# Reading a minibinder's interface with a DUF1653 protein

The starting design is an 85-residue minibinder that rests its first helix and the edge of a sheet against a DUF1653 domain-containing protein from Clostridiaceae.

Target: MNRRIIPGGLYRHYKNKWYFVIGEARHTETDEVFVSYFPLYGEDPVLYVRPKTMFLEAIDPVNTNGLQKWRFLESDATEIDLKEKVELLHQSQVILHKMGLAIVED

Starting binder: DENLEYIKAAAYLLLYDRRRTGFDIRSFTFQGNRDYLRDKNGRVINEYRISRPVTIEEEVRFRVEGFDFRAYRKGDVVVGRLLNQ

Modelled complex:
């Protein structure tokens, strides 16, 4: 079953840190597809890219004592509480505005 | 009031999922330890966990991101609805 990238989605890295995904980007020279994302922690998060296949890959369960088998797991597949999810989404919007990437008005 | 905080958070997630999926999500219901998002036909589109029961005594009206909502109690369930649009 193929997992997909959800633009605007929240993903938990197997080290228990949250990230916001902007979306997919295709490298014009190589046709390789990347995922563009940023952390929801730290003082001044910056935009990251990673090949889509690596973003969605399974990891060795030893890295998580079997708690998470994916490098990144979408929030709807986690036990995240409704309030915590909304707090992370609000944080992501603040960061998007600071980066000049907020598309929607007020 | 923590109940209102959860209700506004559910309304926010309704709009988030509506934008993200394109589904015509119209309402949410707090039942047990879950918040269920429903389309215009009452079918569950998504669900979220809540860490405490949510209840209200009287109907409330509020806005989230420029959209109007109302929430009310129907038996043991709290219902929130996106108003017209």
């Amino acid at each position: 079953m193929n997992r997909r990238i959800i633009p605007g989605g929240l993903y938990r890295h197997y080290k228990n840190k949250w990230y916001f995904v902007i979306g997919e980007a295709r490298h014009t020279e190589t046709d390789e597809v990347f995922v563009s994302y940023f952390p929801l922690y730290g003082e001044d998060p910056v935009l990251y890219v990673r090949p889509k296949t690596m973003f969605l890959e399974a990891i060795d369960p030893v890295n998580t004592n079997g708690l998470q088998k994916w490098r990144f797991l979408e929030s709807d597949a986690t036990e995240i509480d409704l309030k915590e999810k909304v707090e992370l989404l609000h944080q992501s919007q603040v960061i998007l505005h600071k980066m000049g990437l907020a598309i929607v008005e007020d | 009031d923590e109940n209102l905080e959860y209700i506004k958070a559910a309304a926010y997630l309704l709009l988030y999922d509506r934008r993200r999926t394109g589904f015509d999500i119209r309402s949410f219901t707090f039942q047990g330890n879950r918040d269920y998002l429903r389309d215009k036909n009452g079918r569950v589109i998504n669900e979220y966990r809540i860490s405490r029961p949510v209840t209200i005594e009287e109907e409330v009206r509020f806005r989230v991101e420029g959209f109007d909502f109302r929430a009310y109690r129907k038996g043991d369930v709290v219902v929130g609805r996106l108003l017209n649009q």

Binder A9, Y12, L13 and Y16 line a target helix bearing L82, V86 and L89. Binder D35, Y48 and I50 also gather around target L82, while R49 pairs with its backbone. All structures and binding effects here are computed, so however plausible, they remain unmeasured predictions. Each round makes replacements in the baseline, the best design so far.

## The loop and sheet edge

Round 1: What does S51K do?

Prediction: Computed binding goes up. Lysine keeps the backbone hydrogen bond to target D81, packs against that residue and adds a salt bridge to target E84. A long, positive side chain seems to suit this acidic patch. S51K enters the baseline.

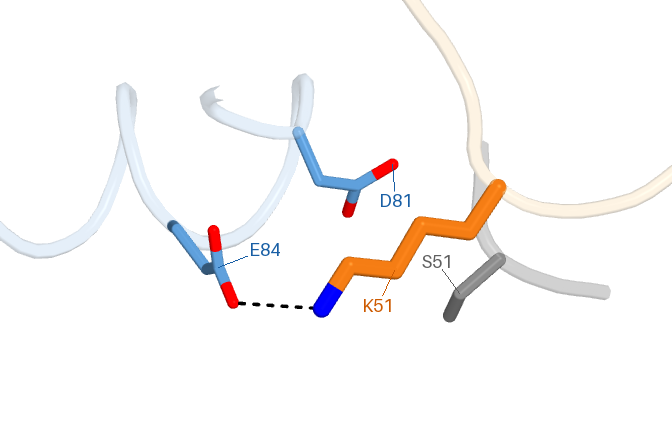
S51K beside target D81 and E84, with the old side chain gray, the new orange and target residues blue. Here and below, any dashes link polar atoms that lie close in one sampled model; the text counts only contacts that most of the models share.

Round 2: How does E5A/I50Y fare?

Prediction: The modelled interface deteriorates sharply, and no reliable pose emerges. Alanine cannot keep E5's salt bridge to target K83, and tyrosine may be too large for I50's place against target L82. Either could be responsible.

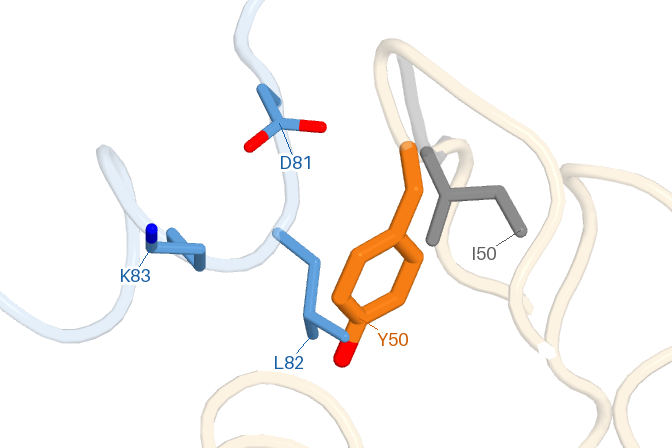
I50Y laid onto the earlier pose, near target D81, L82 and K83.

Round 3: What follows from Y6K/R49Y?

Prediction: Computed binding goes down steeply. Y6 hydrogen-bonds to target D81 and lies against D81, L82 and K83, whereas lysine only grazes L82. Tyrosine at 49 keeps the backbone pairing but loses arginine's hydrogen bond to the target T78 backbone. Both losses may matter.

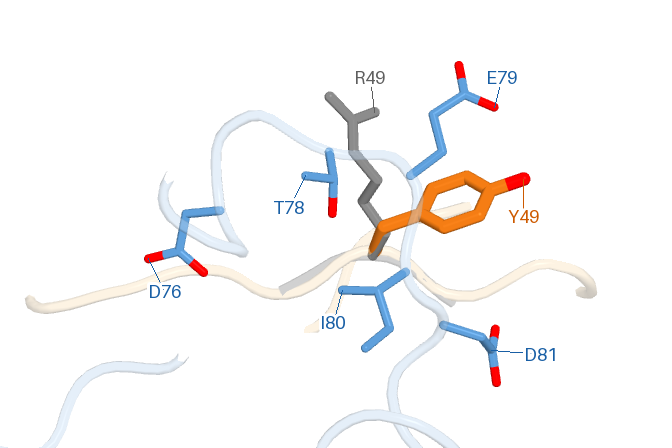
R49Y beside target T78, E79 and I80.

## The helix face and neighboring strands

Round 4: What is the effect of Y16L/F30M?

Prediction: The modelled interface deteriorates. Leucine has no hydroxyl to replace Y16's hydrogen bond to the target G8 backbone, and it scarcely reaches target L89. Methionine likewise only brushes target L82, where F30 packs in the baseline.

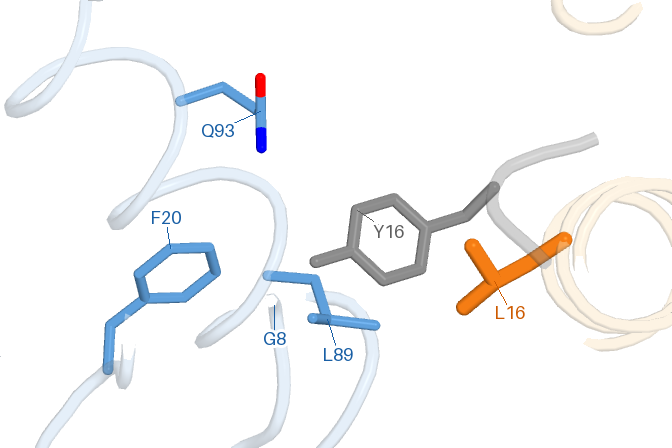
Y16L near target G8 and L89.

Round 5: What happens with Y12E/Y48W?

Prediction: There is a large drop in computed binding. Y12 covers target V86, L89 and H90, while glutamate reaches only V86. Tryptophan at 48 retains target L82 and K85. The contacts point toward the lost ring at 12, though tryptophan's bulk could contribute.

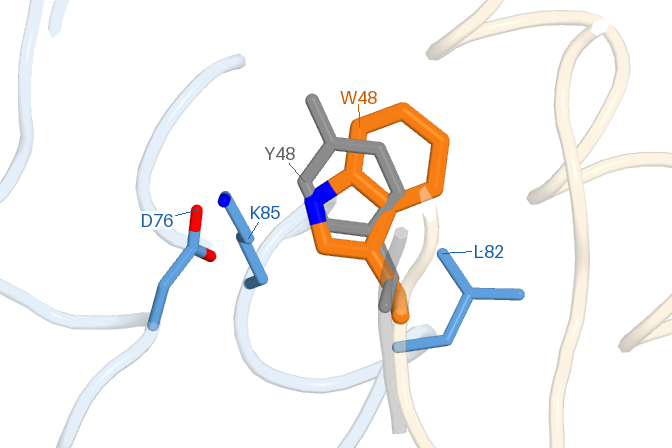
Y48W with target D76, L82 and K85.

Round 6: Does L13I/F30H make a difference?

Prediction: Computed binding stays about level, and the baseline stands. Isoleucine keeps target V86 and trades L82 for K85, while histidine loses F30's contact with target L82. New hydrogen bonds, from binder Y12 to target H90 and binder N46 to target D76, may compensate.

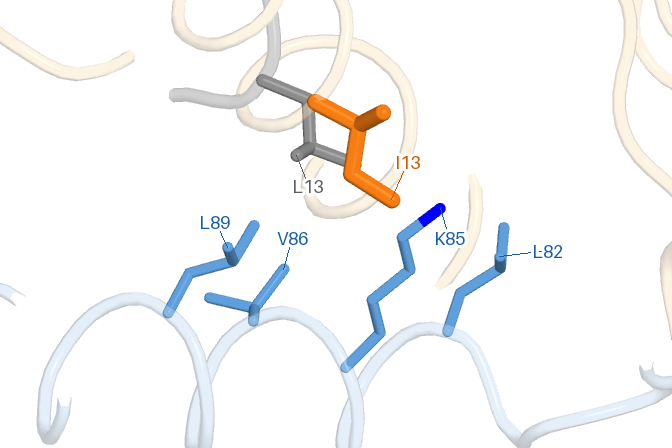
L13I among target L82, K85, V86 and L89.

Round 7: What about L13F?

Prediction: The modelled interface deteriorates greatly. Phenylalanine adds target K85 and L89 to leucine's partners, L82 and V86, so the contacts alone do not explain this. The ring may be too bulky for a space that accepts leucine or isoleucine.

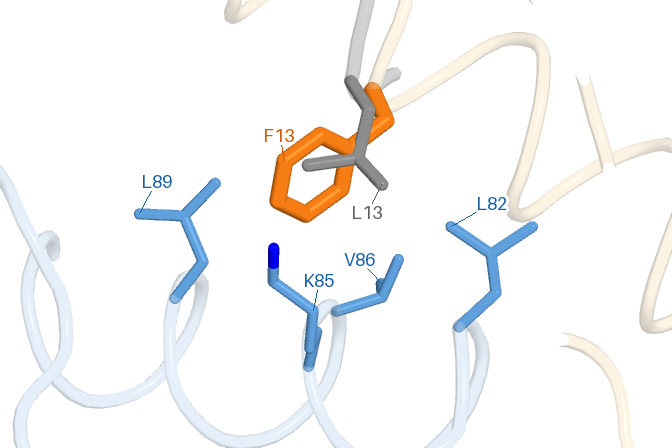
L13F among target L82, K85, V86 and L89.

Round 8: How does the design respond to F30D?

Prediction: Computed binding goes far down. The contact with target L82 disappears and the pose shifts, pulling binder Y48 off L82 too. Histidine also lost F30's contact without an overall penalty, so aspartate's negative charge may be the greater problem.

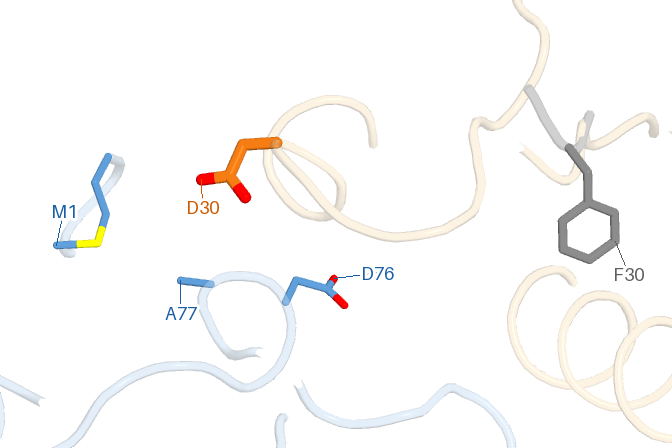
F30D near target M1, D76 and A77, with the old binder laid onto the new pose.

Round 9: Where does A9F/I50Y lead?

Prediction: The modelled interface deteriorates severely, leaving the pose uncertain. A9 sits against target L82 and V86, and I50 against L82, so either ring could crowd the fit. I50Y has now accompanied an uncertain pose twice, but never as the sole replacement.

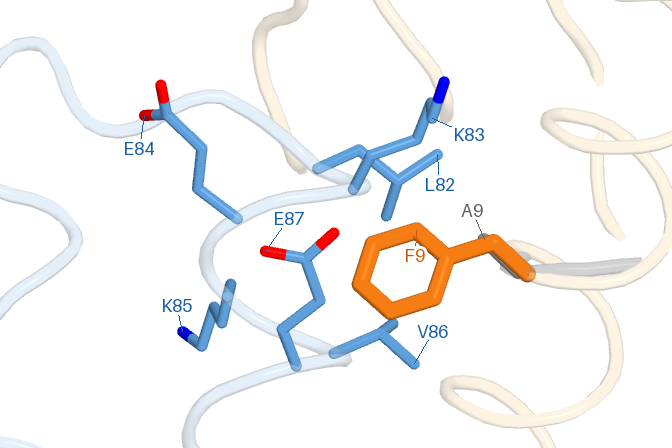
A9F laid onto the earlier pose, near target L82, K83 and V86.

Round 10: What comes of Y16N/D35Y?

Prediction: Computed binding goes down. Asparagine loses the hydrogen bond to target G8 and only skims L89 and Q93. Tyrosine at 35 touches target L82 as aspartate does. Together with round 4, this suggests that position 16 needs tyrosine's reach.

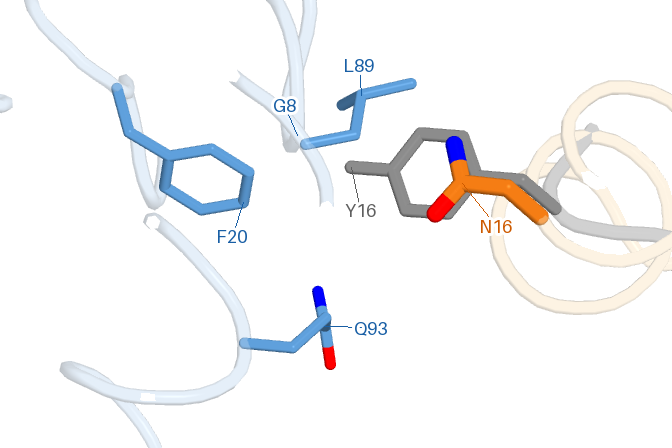
Y16N near target G8, L89 and Q93.

## The start of the binder helix

Round 11: What does E5R do?

Prediction: The modelled interface deteriorates. Glutamate forms a salt bridge with target K83, whereas arginine finds no lasting partner. Replacing an attraction with a like charge is the probable cause.

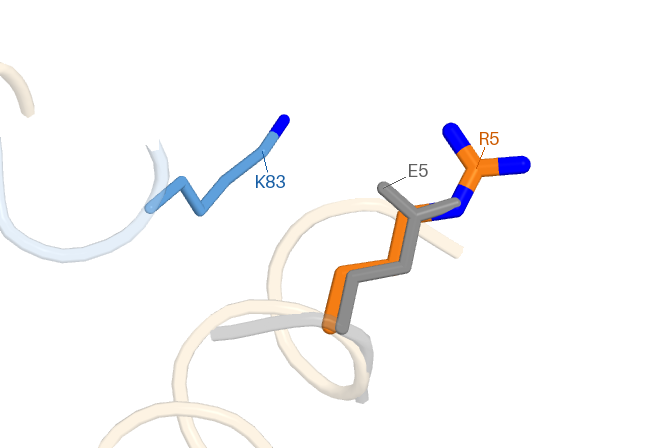
E5R beside target K83.

Round 12: How does Y6H/A9V turn out?

Prediction: Computed binding goes down heavily, with no dependable pose. Histidine may be too short to reproduce Y6's hold on target D81, L82 and K83, and branched valine may crowd target L82 and V86. Their effects cannot be separated.

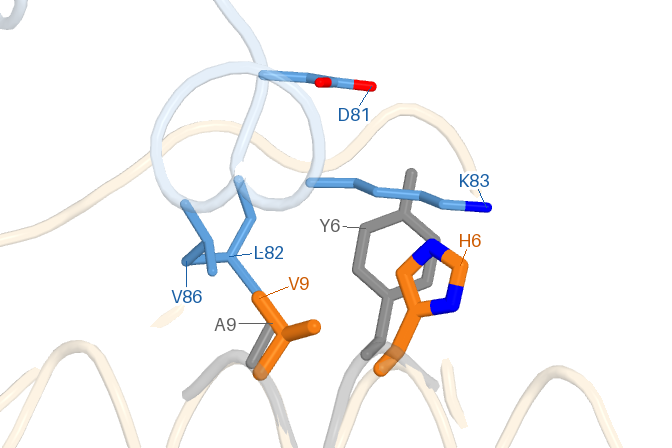
Y6H/A9V near target D81, L82, K83 and V86.

Round 13: What results from E2R/A9L?

Prediction: The modelled interface deteriorates markedly. Arginine forfeits the salt bridge that E2 makes with target K83 in the baseline. Leucine adds K83 to alanine's contacts with target L82 and V86, but may wedge the helices apart.

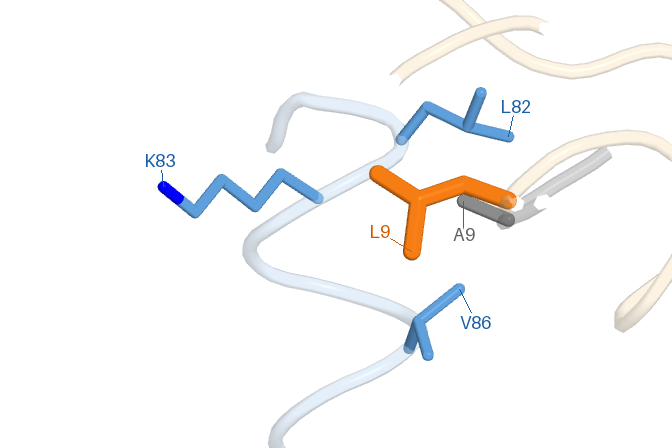
A9L against target L82, K83 and V86.

## The sheet and interface rim

Round 14: What is the effect of D35A/R49K?

Prediction: The modelled interface improves, and both replacements join the baseline. Lysine preserves arginine's contacts with target E79 and the backbones of T78 and L82. Alanine barely reaches L82. No added contact explains the gain, though removing an acid beside a hydrophobic side chain may help.

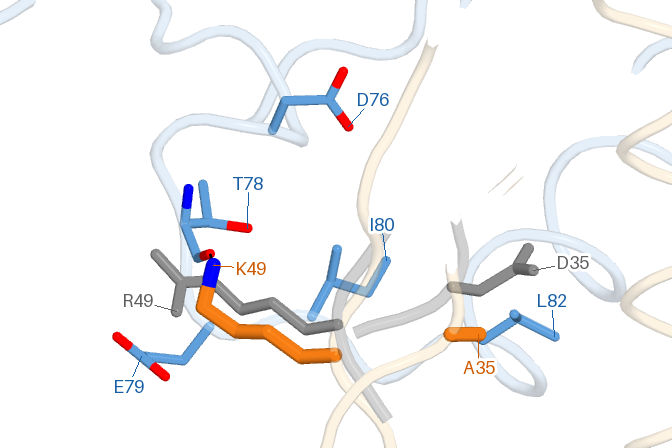
D35A/R49K near target T78, E79 and L82.

Round 15: How does N46Q/P53N compare?

Prediction: Computed binding goes down. Neither original residue holds the target steadily in this baseline. Glutamine just brushes target D76, and asparagine at 53 makes no stable contact. Losing proline might loosen the binder's loop.

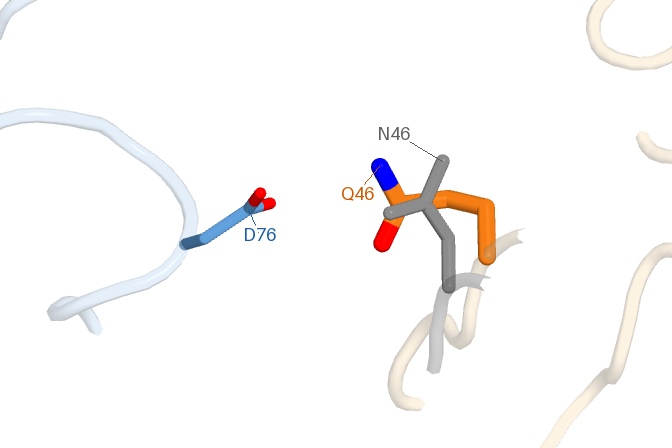
N46Q beside target D76.

Round 16: And N46Q/V78I?

Prediction: The modelled interface is essentially unchanged, so the baseline stays. Glutamine again grazes target D76, and binder position 78 has no steady contact as valine or isoleucine. This makes P53N the likelier source of the previous decline.

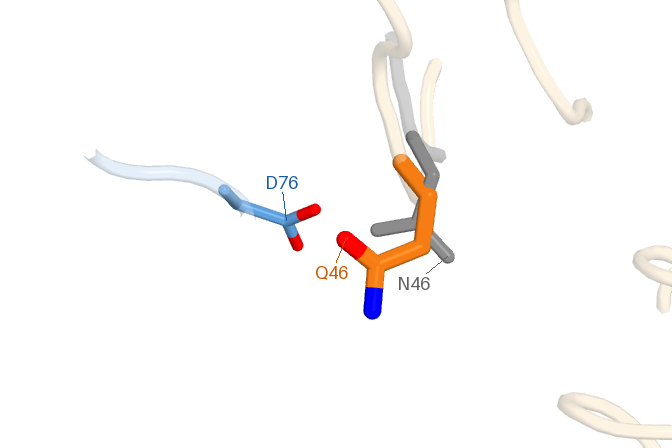
N46Q near target D76.

Round 17: What happens with D17E/E65R?

Prediction: Computed binding goes up, and both replacements are kept. Arginine gains a hydrogen bond to the target E105 backbone that glutamate lacks, and binder R19 now packs against target V104. Position 17 has no steady contact either way. Positive charge plausibly suits the target's acidic tail, although E65R is not tested alone.

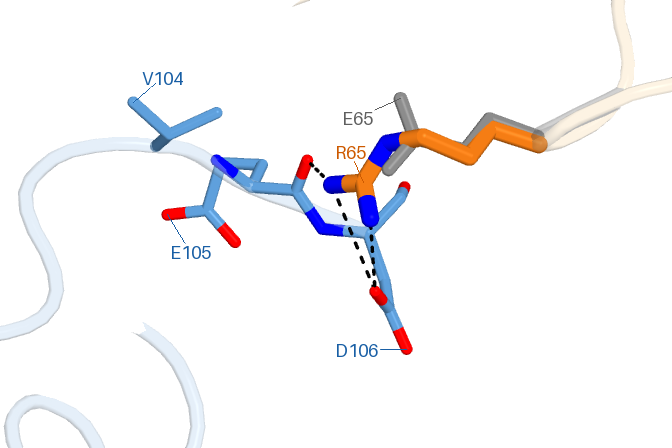
E65R beside target V104, E105 and D106.

## The helix tip

Round 18: What does E2W/E5W bring?

Prediction: The modelled interface deteriorates. Both salt bridges to target K83 vanish, and only the tryptophan at 5 rests against that lysine. Aromatic packing appears to be a poor substitute for charge pairing here.

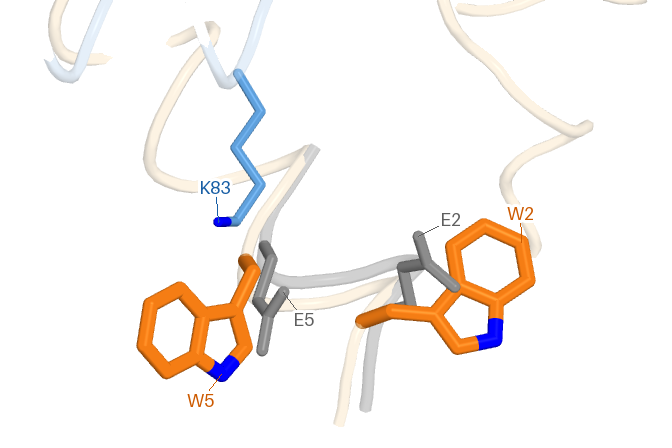
E2W/E5W beside target K83.

## What the target wants

The best design comes from round 17 and carries D17E/D35A/R49K/S51K/E65R. Its modelled interface is confidently placed and far better than the starting one.

Final binder: DENLEYIKAAAYLLLYERRRTGFDIRSFTFQGNRAYLRDKNGRVINEYKIKRPVTIEEEVRFRVRGFDFRAYRKGDVVVGRLLNQ

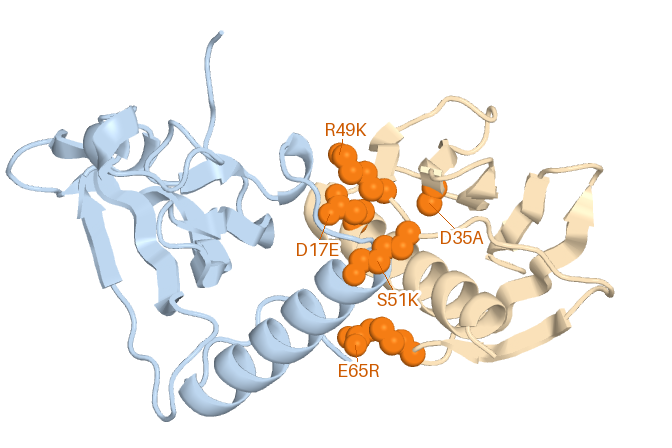
The final complex, with the target pale blue, the binder pale orange and changed side chains as orange spheres.

The predictions favor a close hydrophobic fit around target L82 and V86, with small A9, aliphatic L13 and I50, and F30 nearby. They favor tyrosines at binder 6, 12, 16 and 48, with Y6 hydrogen-bonding to target D81 and Y16 to the G8 backbone. Several of these preferences rest on paired replacements.

Around that core, they favor acids at binder 2 and 5 facing target K83, and positive side chains at 49, 51 and 65 near target E79, D81 and E105. Position 49 keeps its backbone pairing with target L82 and works alongside alanine at 35. K51's salt bridge to target E84 is absent from the final model, so its packing on D81 looks the steadier feature.

The predictions argue against phenylalanine at 13, aspartate at 30 and positive charge facing target K83. More tentatively, they discourage extra bulk at 9 or 50, shortening the tyrosines at 6, 12 and 16, and removing P53.